The target is a helix-turn-helix protein from Gammaproteobacteria.

Target sequence: MPGSLATQHFARRLKAARLAAGYTQTELGVRIGLEEDVASTRINRYEKAVHKADIETIEKMARELGVPAAYLLASDDRLAKAILGFASLKPGDQDAVLAAIKKLAPNLPDIV

Starting minibinder sequence: SAEMEARRRRYMALIREMLASGLLTPEEREIAEDLLIILEESSDTVEHEILYPAADAIERRWRRAAA

All structures and binding outcomes described here were computed, and none was measured.

The first variant, I38F, was expected to help binding. In helix 2 of the binder, I38 had rested against target K15 and L19, whereas the larger phenylalanine lay against R12, K15 and A16. Binder E47 also gained a salt bridge to target R13. Arginine and lysine have long hydrocarbon stems beneath their charged tips, and the ring may have fitted this partly nonpolar surface better than isoleucine did. I38F was carried forward.

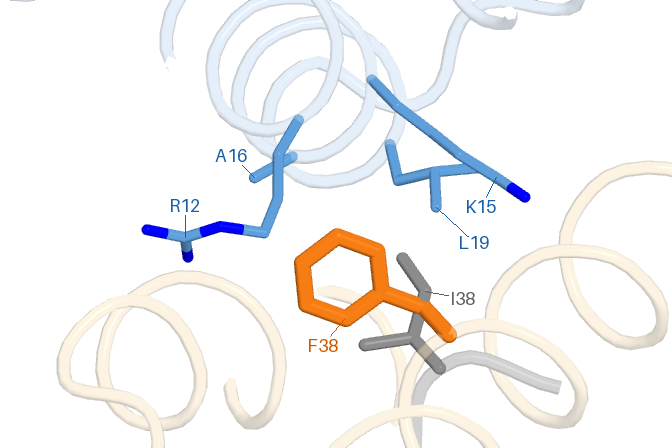
I38F is shown with the old side chain in gray, the new one in orange, and target R12, K15, A16 and L19 in blue. Throughout, dashed lines are the polar contacts of just the one model drawn; the text counts only contacts that most of the models share.

E47W, in helix 3, was expected to hurt binding severely. The glutamate had formed salt bridges with target R12 and R13, made a hydrogen bond to Y71 and touched A16, although it lay near the like-charged D77. The tryptophan variant could not be placed reliably, so its contacts were unknown. A bulky, neutral ring was probably a poor replacement for a carboxylate beside these arginines, and E47 stayed.

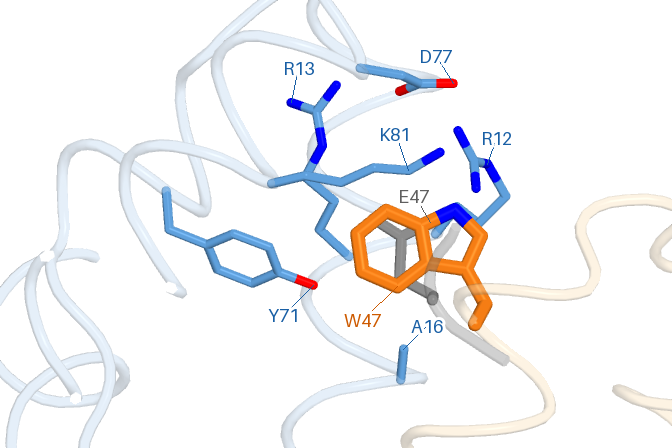
E47W is shown with target R12, R13, A16, Y71, D77 and K81.

At the same position, E47D was expected to hurt. Aspartate kept the interactions with target R12, A16 and Y71 and was no longer close to D77, but it lost the salt bridge to R13. Its side chain is one carbon shorter, and the reduced reach may have mattered in this particular design. The best design so far still carried only I38F.

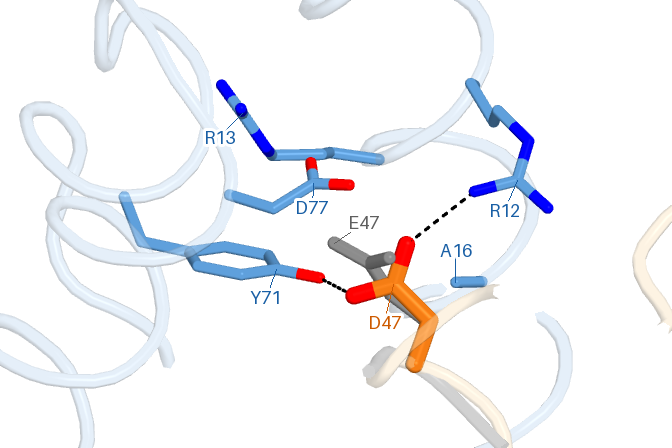
E47D is shown among target R12, R13, A16, Y71 and D77.

The double substitution E30H/I37L in helix 2 was expected to hurt greatly and was set aside. Histidine lay against target T24 as the glutamate had, but binder E27 lost its own contact with that threonine. I37 had only grazed target K15, and leucine made no lasting contact at all. These small changes did not readily explain so large a penalty, and neither substitution could be blamed alone.

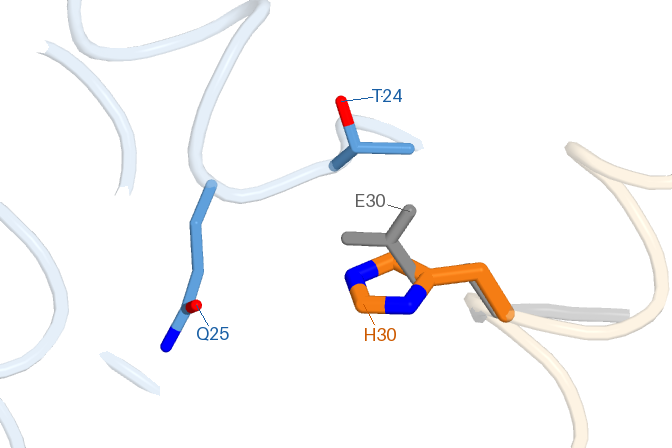
E30H is shown beside target T24 and Q25.

With I37E, the change was expected to help. The isoleucine's marginal contact with target K15 became a salt bridge, suggesting that this position was better used to pair with the lysine's positive charge than to offer a nonpolar surface. The predicted gain came even though binder E47 lost its salt bridge to target R13. I37E joined I38F in the best design so far.

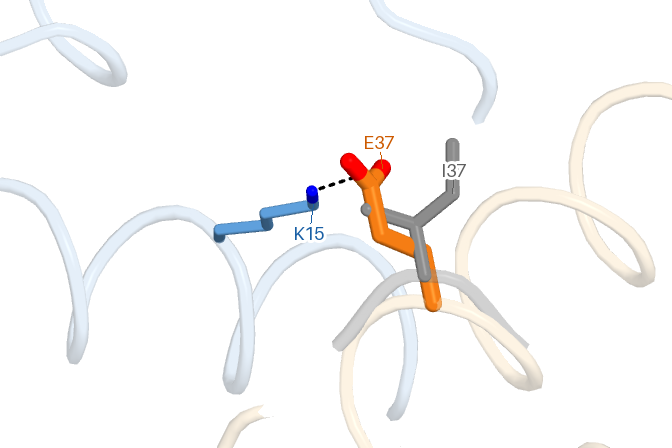
I37E is shown next to target K15.

E27L/I31M, also in helix 2, was expected to hurt binding badly. Binder E27 had sat against target T24, which leucine hardly reached. Methionine retained the contacts of I31 with the target loop of G22, Y23 and T24 and added L19, while binder E47 regained its salt bridge to target R13. Looser packing at T24 or the flexibility of methionine might have outweighed these additions, but the two effects could not be separated. Neither substitution was kept.

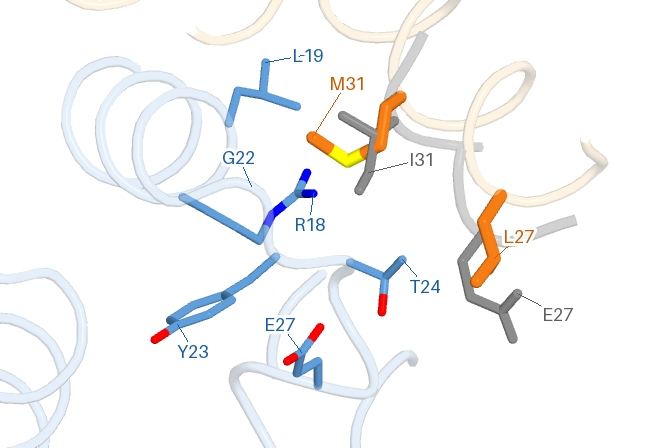
E27L/I31M is shown with target R18, L19, G22, Y23, T24 and E27.

The single substitution I31Y was expected to hurt. Tyrosine made a hydrogen bond to the backbone of target L19 and touched L19 and G22, but gave up Y23 and T24. Binder E27 also lost target T24, and binder D34 no longer leaned on target K15 and L19. New contacts from binder F38 to target L19 and from binder E49 to target K81 did not compensate. The compact isoleucine seemed to fit the loop better than a large ring, and it remained.

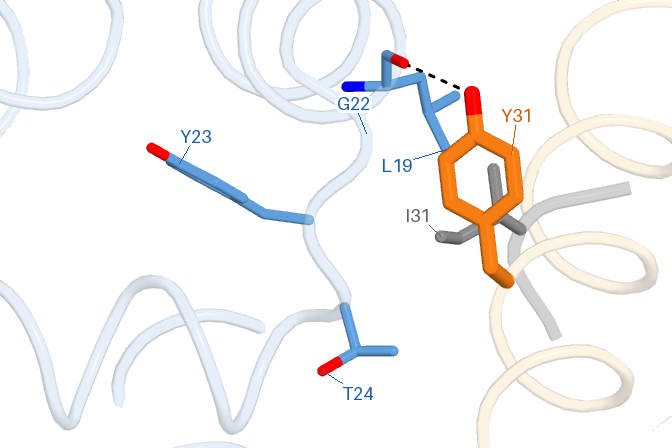
I31Y is shown against target L19, G22, Y23 and T24.

Next came E37Y, which was expected to hurt by a wide margin. The salt bridge to target K15 gave way to a glancing contact, and relief of the like-charge pairing between binder D44 and target D77 did not offset the loss. Isoleucine, leucine and tyrosine had all failed to engage the lysine firmly, which pointed to negative charge as the useful property here. E37 was retained.

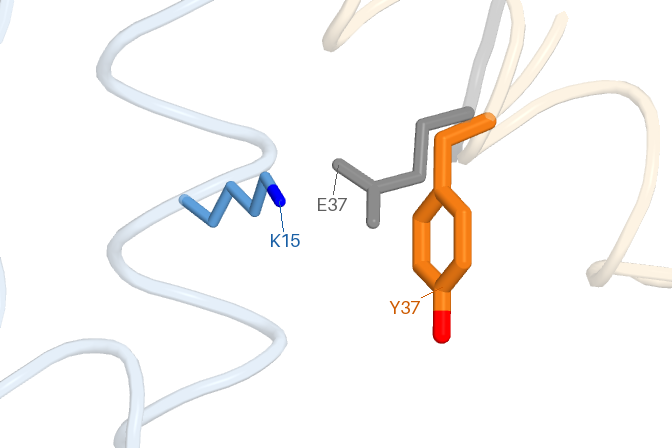
E37Y is shown beside target K15.

E27K/A54T changed helices 2 and 3 together and was expected to help. Binder position 27 exchanged its contact with target T24 for packing and a salt bridge with the target's own E27. Where A54 had simply touched target A20, threonine formed hydrogen bonds to the backbone of L19 and A20. The salt bridge from binder E47 to target R13 also returned. Both new side chains found complementary polar partners, so either or both could have supplied the benefit. The pair was added to the best design so far.

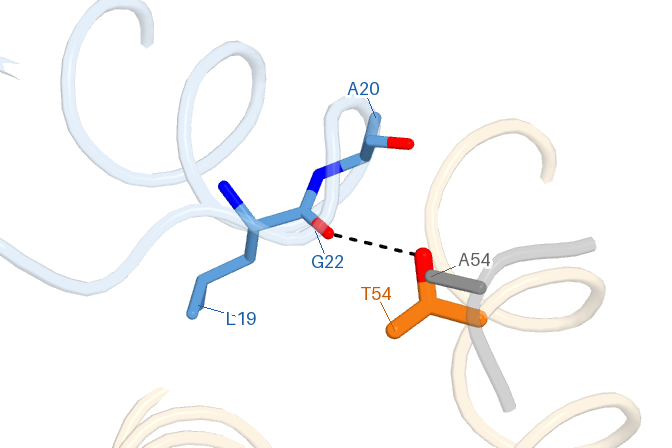
A54T is shown with target L19, A20 and G22.

The helix 2 variant I31L/D34I was expected to hurt markedly. In the model used for comparison, I31 touched target G22 and Y23, whereas leucine reached only G22. Isoleucine at position 34 preserved the aspartate's contact with target L19 but could not replace its salt bridge to R18. The missing charge pair and the poorer coverage of the loop were both plausible causes, and the variant was dropped.

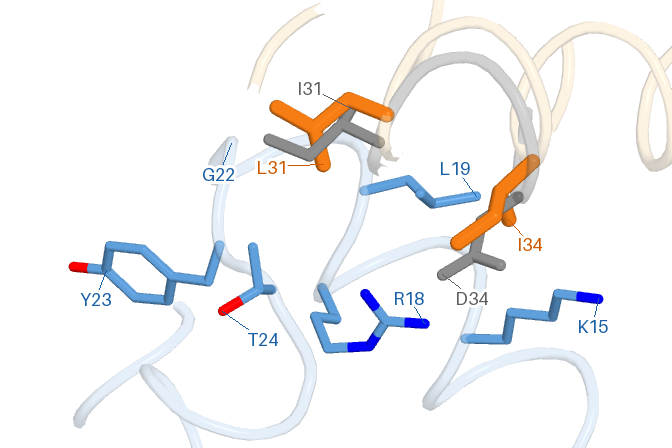
I31L/D34I is shown with target K15, R18, L19, G22, Y23 and T24.

In helix 3, L51I was expected to help, and it was carried forward. Leucine had contacted target A16, L19 and A20, while isoleucine kept only A16 and L19. Elsewhere, binder F38 gained contact with target L19, and binder D44 lost its salt bridge to target R12. Branching closer to the backbone may have let the nonpolar side chains settle better around L19, although the contacts gave no clear explanation.

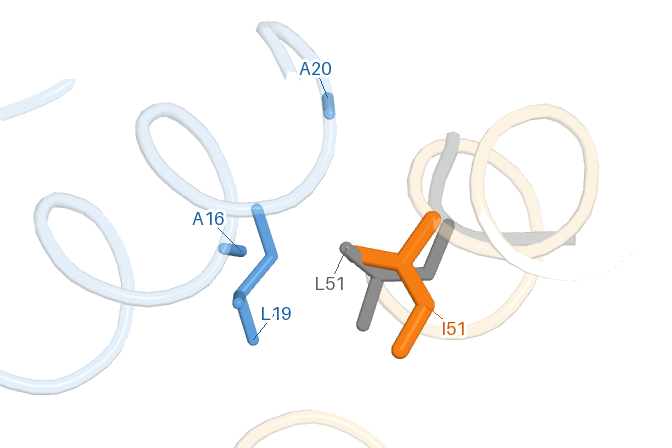
L51I is shown facing target A16, L19 and A20.

V46E was expected to make little difference. This helix 3 position stayed against target K81 and added a salt bridge to it, while binder E47 lost both its bridge to target R13 and its unfavorable proximity to D77. These changes may have cancelled out, and a surface salt bridge often yields little because both charges must give up some contact with water. V46 was left in place.

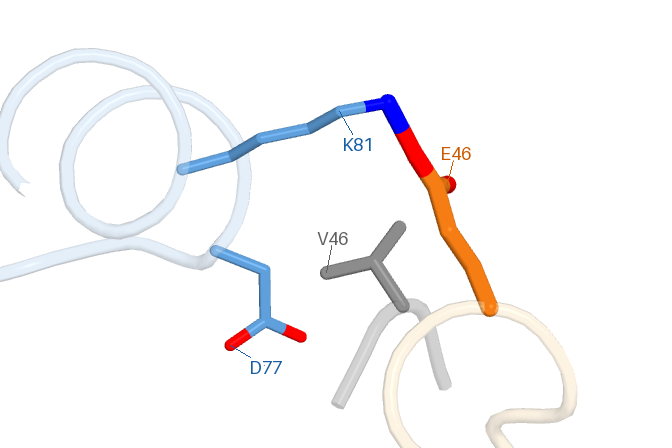
V46E is shown near target D77 and K81.

The helix 2 substitution E41A was expected neither to help nor to hurt. The glutamate had only brushed target K15 and K48, and alanine had no stable contact with the target. Trimming such a peripheral side chain apparently cost little, and the best design so far was unchanged.

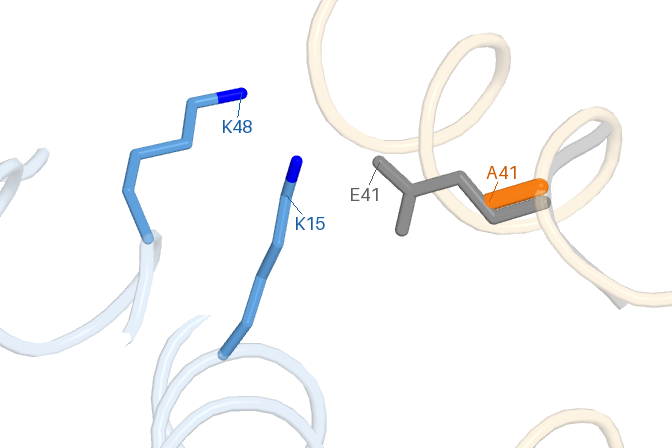
E41A is shown with target K15 and K48.

When E47D was tried again, now in a design that had acquired E27K/I37E/L51I/A54T, it was expected to leave binding about the same. Aspartate again held target R12 and A16, made a hydrogen bond to Y71 and lacked the bridge to R13, though this time it remained near D77. Binder E41 gained a salt bridge to target K48, and binder I31 lost target T24. The new bridge may have compensated for the shorter side chain, and the contrast with the earlier result suggested that the cost depended on the surrounding design. E47 was kept.

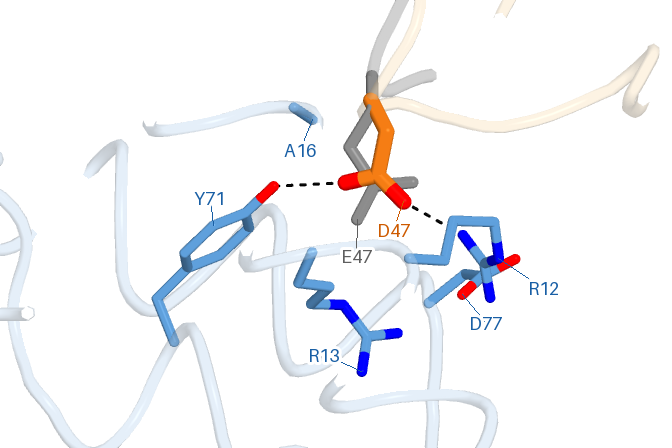
E47D is shown with target R12, R13, A16, Y71 and D77.

Little change in binding was expected from F38L. Leucine kept target A16 and L19 but not the ring's contacts with R12 and K15. Meanwhile, binder E47 settled against target R12, lost its bridge to R13 and was no longer near D77. An aromatic ring therefore seemed unnecessary, and the earlier gain over isoleucine may have reflected shape more than size. The best design so far retained F38.

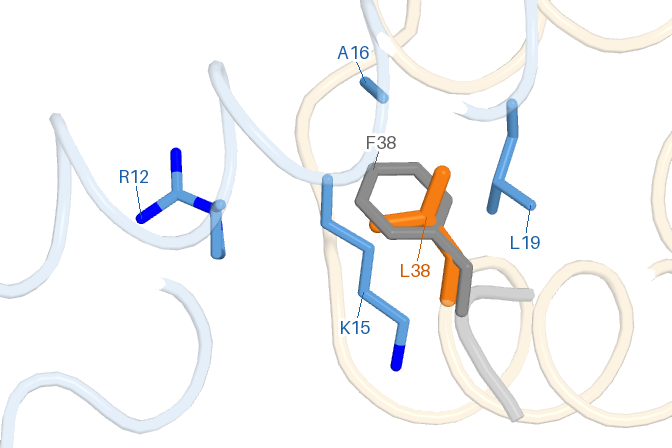
F38L is shown against target R12, K15, A16 and L19.

T54K was expected to hurt and was not adopted. Lysine lay against target A20 and G22 but lacked the threonine's hydrogen bonds to the backbone of L19 and A20. Binder I50 and I51 also lost contact with target A20 and L19, respectively. New interactions from binder K27, I31 and E41 to target G22, L19 and K48, in that order, did not make up the difference. A short side chain with a hydroxyl group probably suited this close approach to the backbone better than a long, charged one.

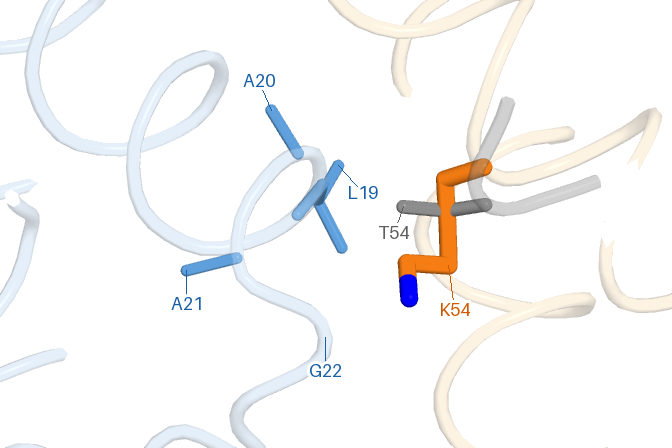
T54K is shown beside target L19, A20, A21 and G22.

The best design overall carried E27K/I37E/I38F/L51I/A54T. It was predicted to bind far better than the starting design, and its interface was modelled with confidence.

Final sequence: SAEMEARRRRYMALIREMLASGLLTPKEREIAEDLLEFLEESSDTVEHEIIYPTADAIERRWRRAAA

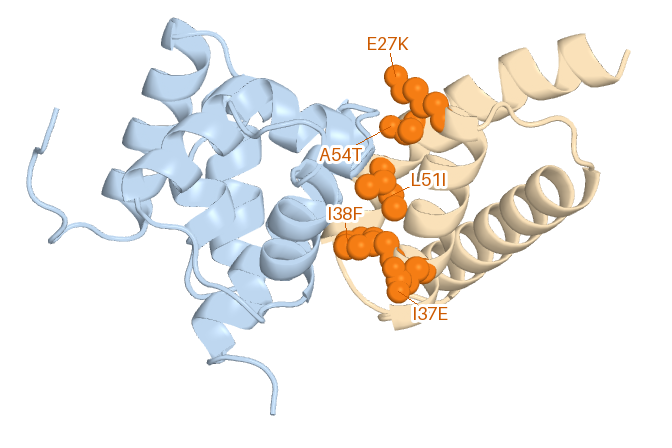
The whole final complex is shown with the target in pale blue, the binder in pale orange, and the side chains that differ from the start as orange spheres.

Taken together, the predictions favored a binder that covered target A16, L19 and A20 with nonpolar side chains, supplied here by L35, F38, I50 and I51. Phenylalanine and leucine served about equally at binder position 38, and isoleucine was preferred to leucine at 51. Binder E30 and I31 lay along the neighboring target loop, and every variant that replaced either fared worse, although only I31Y did so as a single substitution.

Around this center, the predictions favored complementary charges: acidic binder residues at 34 for target R18, at 37 for K15 and K48, and at 47 for R12 and R13, with the most direct evidence at 37 and 47. They also favored, as a pair, a lysine at binder position 27 facing target E27 and a threonine at 54 bonding to the target backbone. They argued against large aromatic side chains at binder positions 31, 37 and 47 and against lysine at 54, while the substitutions tried at 41 and 46 mattered little.